A protein surface that mixes charged, polar and greasy side chains poses a chemical problem: a binder must cover the nonpolar parts while replacing the hydrogen bonds that the polar parts made with water. Here the surface belongs to the exosome complex component Rrp4 of Methanosphaera stadtmanae, and the binder is a nanobody. All structures and effects on binding below are computed, not measured.

Target: MIFVENKEIVLPGSLLTDNNYKLGRGTYKENGKIYSSITGLVYFESEQIKVIPLKDTYSPNYGDLVIGRVTGSSYSSWSIDINSTYHGFLPTTELYDKNEPNINNIINIKDMLLLRVANVDEINRVKLTLRSRGLGKFNQGTIIKVKQPTIHFLSEENAFLTTMIQEYTYTDVIIGKNGLIWINGLKENIERIIEIIELIEKEEPLKHNLIKHIQSMILNPK

Starting nanobody: DVQLVESGGGLVQAGGSLRLSCAASGFTSNNSKTYWGRQAPGKGREWVSGIFPDGSRTAYAKSVKGRFTISRDNAKNTLYLQMNNLKPEDTALYYCARRELGQPFYIYWGQGTQVTVSS

Predicted complex (target, then binder):
Amino acid sequence: MIFVENKEIVLPGSLLTDNNYKLGRGTYKENGKIYSSITGLVYFESEQIKVIPLKDTYSPNYGDLVIGRVTGSSYSSWSIDINSTYHGFLPTTELYDKNEPNINNIINIKDMLLLRVANVDEINRVKLTLRSRGLGKFNQGTIIKVKQPTIHFLSEENAFLTTMIQEYTYTDVIIGKNGLIWINGLKENIERIIEIIELIEKEEPLKHNLIKHIQSMILNPK
Amino acid sequence: DVQLVESGGGLVQAGGSLRLSCAASGFTSNNSKTYWGRQAPGKGREWVSGIFPDGSRTAYAKSVKGRFTISRDNAKNTLYLQMNNLKPEDTALYYCARRELGQPFYIYWGQGTQVTVSS
């Protein structure tokens, strides 16, 4: 039996279902029943159940794609702000293993990086990596911060909208799991995409015709 | 083993022309968005021109529209930028970038080629 509606707000300890789903983020199983471990929006996606947090605070997980800002350096690592209460670090050896084209293997304070979470240790230090294709320093573009449900909306629920936005506005969009979005293209189009994303964040995720409204905004430029 | 290599930069007089090339390897050419950017001395980085995977749509910054033409040859995995009627303010390091659409979080940057336009 399913005890909550899709996208319903749930609290820690809320009973979600006694059906057999794969456990996603923000869920746990006890005595054959699945519960929420956090406050957020519940999602029933294919064979998986998960809860997306409502709060701004990002909780790092292995494999997450994140956008980070360099805040400090040492002989062995860079300190990276990943929009989390946990501190991220990037070992300096990660730079030497990266086959990065010109425009700098040099990482400076305030640089913005596309990174992946390699490990979250027992004392909540977040090890970051550049060892996947396409990771590295952003050379241009604009970064905005959004809430976790907006990340889920654009990257998982409605990824086709993100593709549509990019195609009709001649832009590139990279969505970090940590609530940061990188946007690159003509300045006017970046501003337009920010307006669309702000509308998504302002509107409730449950609004039925939000998708059609966004599609109209993409297809009918000002 | 992915690689972007720019070429065709150099010194040219105002009003002249240059053609930049960006040779790519290790990518699928039919499923990528590619573009040119530039960074002038003492200025921020600027998006210059972009082209869709099939070549059907192109876009240009206002400062270069009508003077620059982007094209791609998917059989050769090569991106081109034809730059005509060059001006001193076009002096910059020009770099190509490539976004694989099947892996939308991957974006690659070339090393760049210097273009210098004398007055």

Numbering is sequential along each chain, not by an antibody scheme. All mutations are in the binder.

Do L101I and F105P, both in CDR3, make predicted binding better or worse than the start?

Prediction: Better. The start has no reliable bound pose, whereas this mutant adopts one. Binder I101 makes no steady contact and P105 only grazes target I174, so contacts explain little, though proline may stiffen the loop. The pair is kept in the running best.

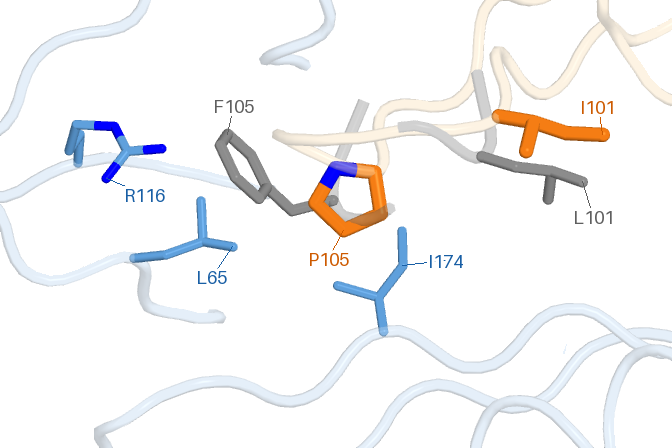
L101I and F105P with target L65, R116 and I174, old side chains in gray, new in orange and target residues in blue. The close-ups each come from a single predicted structure, whose polar contacts are dashed; some don't hold up in repeat predictions, and the text doesn't count them.

Is the R99S mutant a predicted improvement over the running best?

Prediction: Yes, a large one. In CDR3, R99 forms a salt bridge with target D172 and hydrogen bonds to Q166 and the V173 backbone. Serine simply hydrogen bonds to D172, but the pose shifts: binder P104 now rests against target L65 and I174, and binder P105 against target V173. The smaller side chain probably lets the loop seat better. R99S is carried forward.

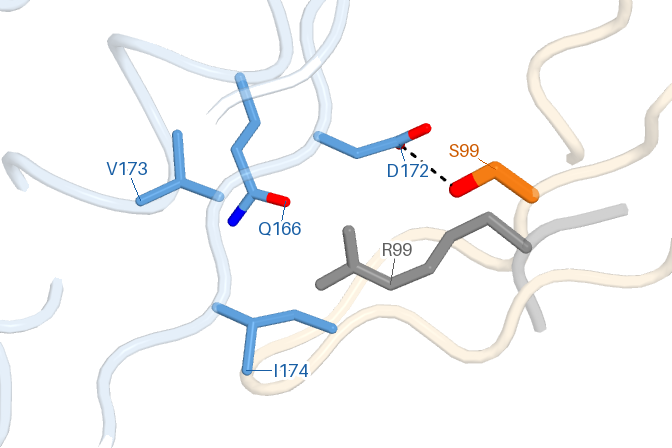
R99S with target Q166, D172, V173 and I174.

Before I order K33R with S99R, should I expect better or worse binding than the running best?

Prediction: Far worse, with no dependable pose. In the running best, K33 of CDR1 lies against target Y170, hydrogen bonds to the T171 backbone and pairs with D172. Restoring arginine at binder position 99 undoes the previous gain, which may be explanation enough.

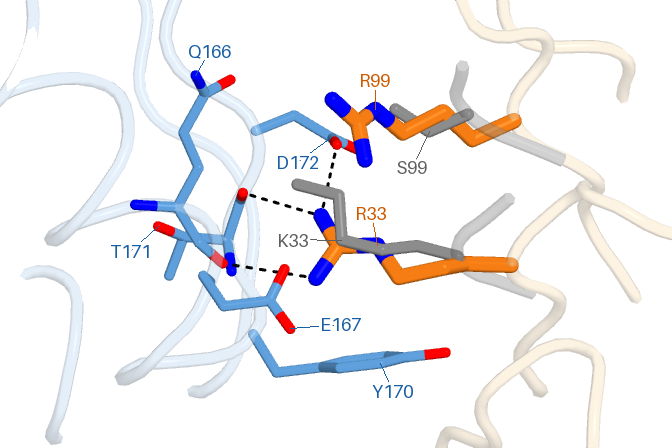
K33R and S99R with target Q166, Y170, T171 and D172.

What's the likely effect of Y106Q with I107Y?

Prediction: Likely a large loss in binding. In CDR3, Q106 contacts target R133 but no longer G134. Binder Y107 still meets target D172 and W182, but lacks isoleucine's backbone hydrogen bond to target N102. Binder Y35 also loses its bonds to target D172 and N184, perhaps crowded by the new ring.

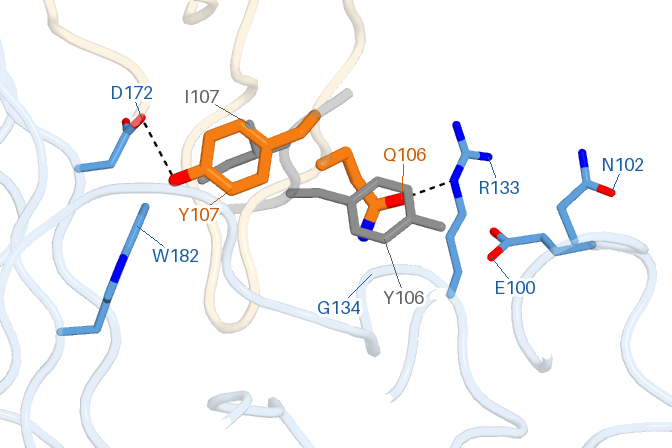
Y106Q and I107Y with target N102, R133, G134, D172 and W182.

Do K33R and I107T leave modelled binding better or worse than the running best?

Prediction: Much worse. Binder R33 keeps the salt bridge to target D172 but drops the bond to T171. Binder T107 only brushes D172, giving up target W182 and N102. Threonine may be too small and polar here, although either mutation could be responsible.

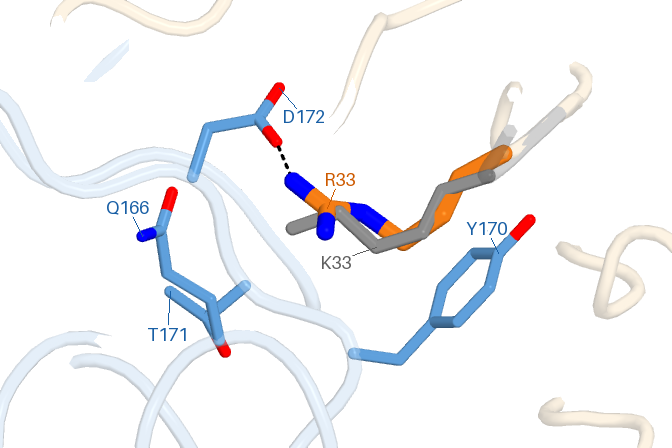
K33R with target Q166, Y170, T171 and D172.

Is Y106Q alone expected to improve on the running best?

Prediction: No, it's a step backward. Glutamine lies against target R133 and G134, as tyrosine does. The cost may be indirect: binder E100 loses its salt bridge to target R133, and binder Y35 its hydrogen bond to target D172.

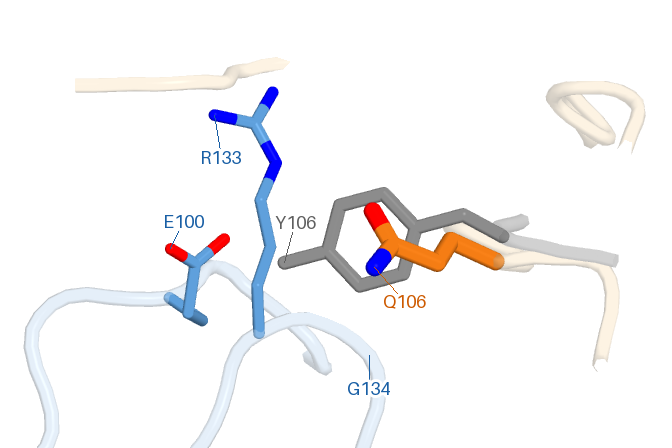
Y106Q with target E100, R133 and G134.

I'm considering ordering F52L with P104Y. Is it predicted to bind better or worse than the running best?

Prediction: Worse; modelled binding drops sharply. Binder Y104 trades proline's nonpolar contacts with target L65 and I174 for hydrogen bonds to S155. In CDR2, L52 still touches target Y170, but binder K33, T34 and W47 lose hold of it. Both disturbances may contribute.

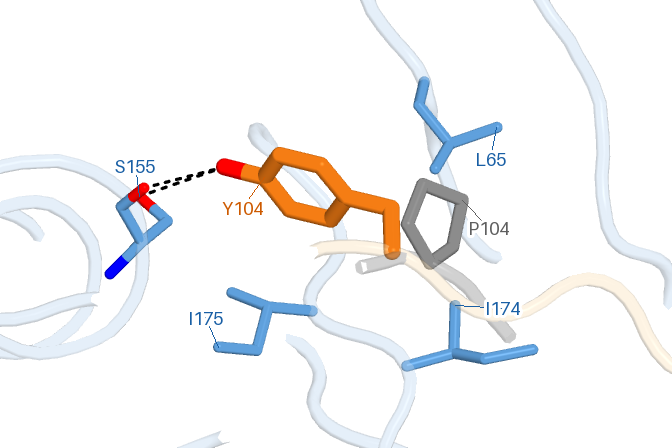
P104Y with target L65, S155, I174 and I175.

What are I107N and Y108E likely to do together?

Prediction: Likely a large loss. In CDR3, E108 replaces a hydrogen bond to target R133 with a salt bridge, but binder E100 loses its own bridge to that arginine. Binder N107 merely skims target W182 and a nearby loop, suggesting that a small amide cannot replace isoleucine's packing.

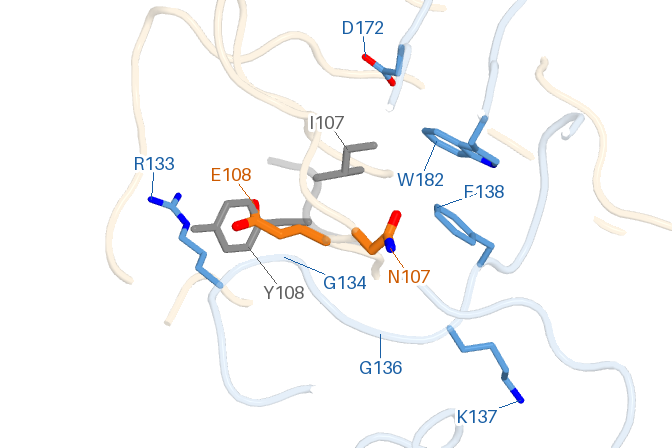
I107N and Y108E with target R133, G134, D172 and W182.

Is computed binding better or worse than the running best with S99K and I101Y?

Prediction: Far worse, and no reliable pose emerges. Lysine replaces the serine that bonds to target D172, while tyrosine replaces an isoleucine that hardly reaches target E167. A long cation may fit position 99 poorly, as with arginine, but the tyrosine's share is unknown.

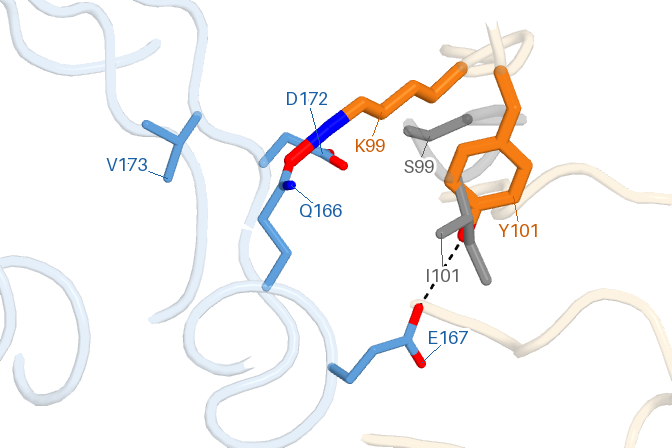
S99K and I101Y with target Q166, E167, D172 and V173.

Is G50F with F52L a predicted improvement over the running best?

Prediction: No, it's a long step backward. Both new CDR2 side chains press against target Y170, yet binder K33, T34 and W47 lose their contacts with it. The same losses appear in the earlier F52L mutant, so the added bulk at position 50 need not be the cause.

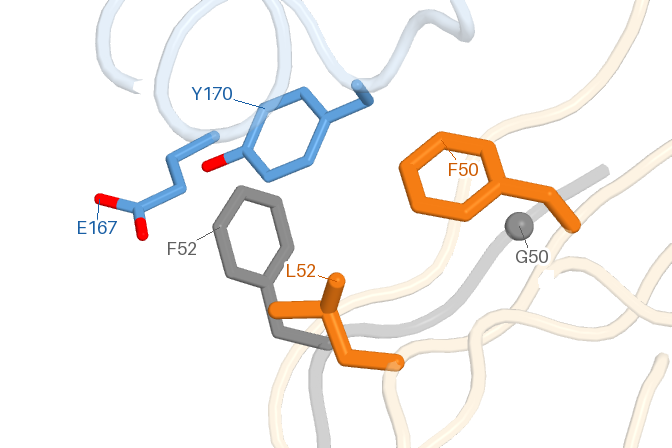
G50F and F52L with target E167 and Y170.

If I order G50A with F52D, should I expect it to bind better or worse than the running best?

Prediction: Worse, by a wide margin. Binder A50 gains contact with target Y170, but D52 scarcely touches the ring that phenylalanine covers. Aspartate also brings a negative charge near target E167, which is plausibly unfavorable.

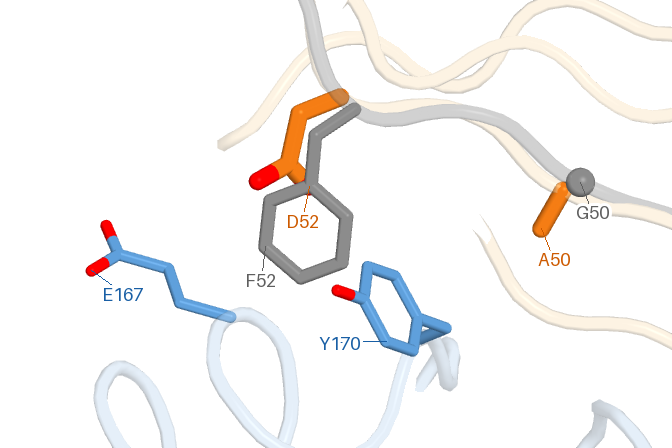
G50A and F52D with target E167 and Y170.

What's the likely effect of Y106W?

Prediction: Likely a loss in binding. Tryptophan keeps the contacts with target R133 and G134 and adds a hydrogen bond to the R133 backbone. That apparently fails to offset binder Y35, E100 and P105 losing their interactions with target D172, R133 and V173, respectively.

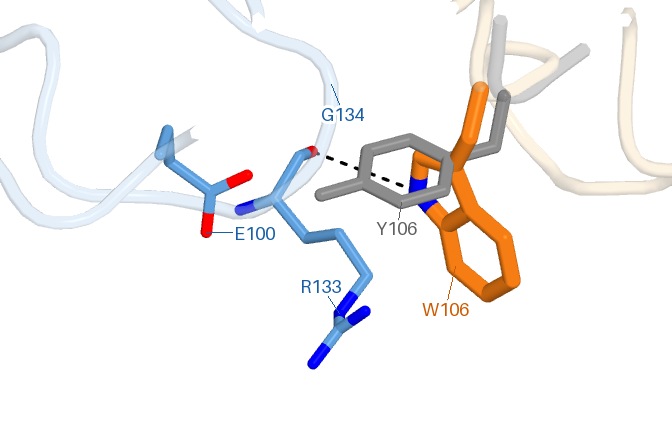
Y106W with target E100, R133 and G134.

Do T34M and P105G leave predicted binding better or worse than the running best?

Prediction: Neither; it looks about equal. In CDR1, M34 lacks threonine's backbone hydrogen bond to target Y170, and in CDR3, G105 gives up proline's packing against target V173 and I174. New bonds from binder K33 to the backbones of target Q166 and T169 may compensate. Neither mutation is kept.

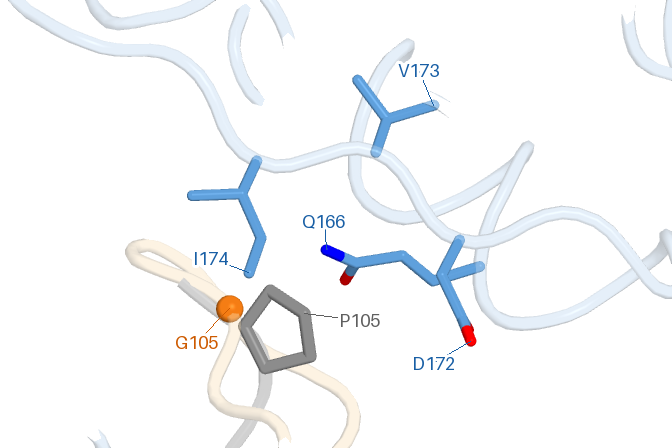
P105G with target Q166, D172, V173 and I174.

Is F52N with Q103F expected to improve on the running best?

Prediction: No, it falls far behind, with no trustworthy pose. Asparagine removes the ring that meets target Y170, while phenylalanine replaces a CDR3 glutamine lightly touching target T162 and Q166. The result fits the other replacements of binder F52, though none isolates that position.

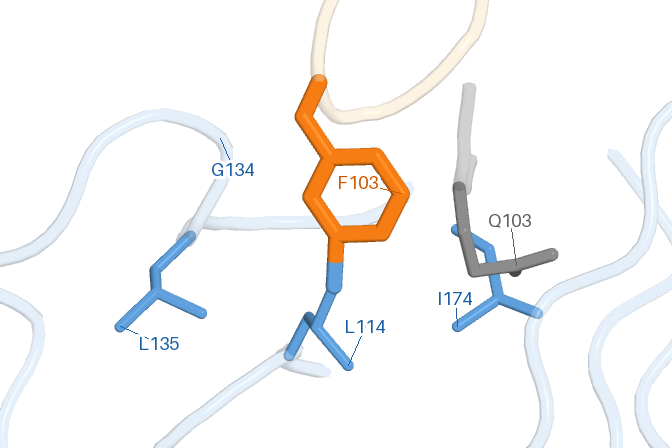
Q103F, with the old binder laid onto the new pose, and target L114, G134, L135 and I174.

I'm deciding whether to order T34Y with Y106Q. Is its predicted binding better or worse than the running best?

Prediction: Slightly better. Binder Y34 has no steady target contact, and Q106 rests on target R133. Binder K33 and R45 gain hydrogen bonds to target Q166 and N139, respectively, while the salt bridge from binder E100 to target R133 survives. Since Y106Q alone is worse, T34Y appears to help in this pairing, perhaps indirectly. Both are kept.

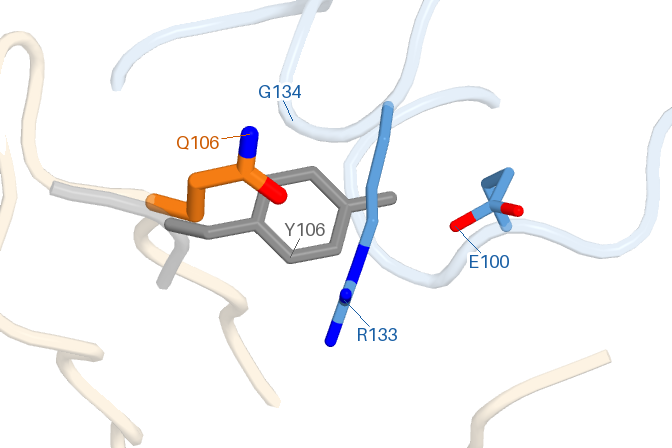
Y106Q with target E100, R133 and G134.

The best design of the series carries T34Y, R99S, L101I, F105P and Y106Q. It is predicted to bind far better than the start, with moderate confidence in the modelled interface.

Final nanobody: DVQLVESGGGLVQAGGSLRLSCAASGFTSNNSKYYWGRQAPGKGREWVSGIFPDGSRTAYAKSVKGRFTISRDNAKNTLYLQMNNLKPEDTALYYCARSEIGQPPQIYWGQGTQVTVSS

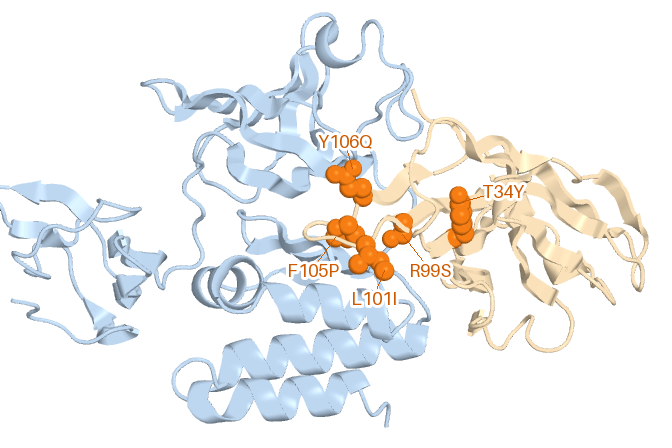
The final complex, with the target pale blue, the binder pale orange and side chains that differ from the start as orange spheres.

The predictions favor a CDR3 that sits closely against the target strand from D172 to I174. The clearest preference is for small, polar serine at binder position 99, leaving binder K33 to supply the salt bridge to target D172. Binder P104 covers target L65 and I174, and nonpolar binder I107 meets target W182. Proline suits position 105, although glycine is tolerated alongside T34M.

Around this core, the favored binder keeps aromatic F52 and W47 against target Y170, glycine at position 50, and acidic E100 paired with target R133. Framework R45, Y95 and W109 engage the target loop at N139 and Q140. Binder position 106 does best as tyrosine, or as glutamine together with Y34.

The predictions argue against long cations at binder position 99 and tryptophan at 106. On evidence from paired mutations only, they also discourage replacing K33, F52, P104 or I107. An extra hydrogen bond or salt bridge seems a poor trade when it disturbs the surrounding contacts.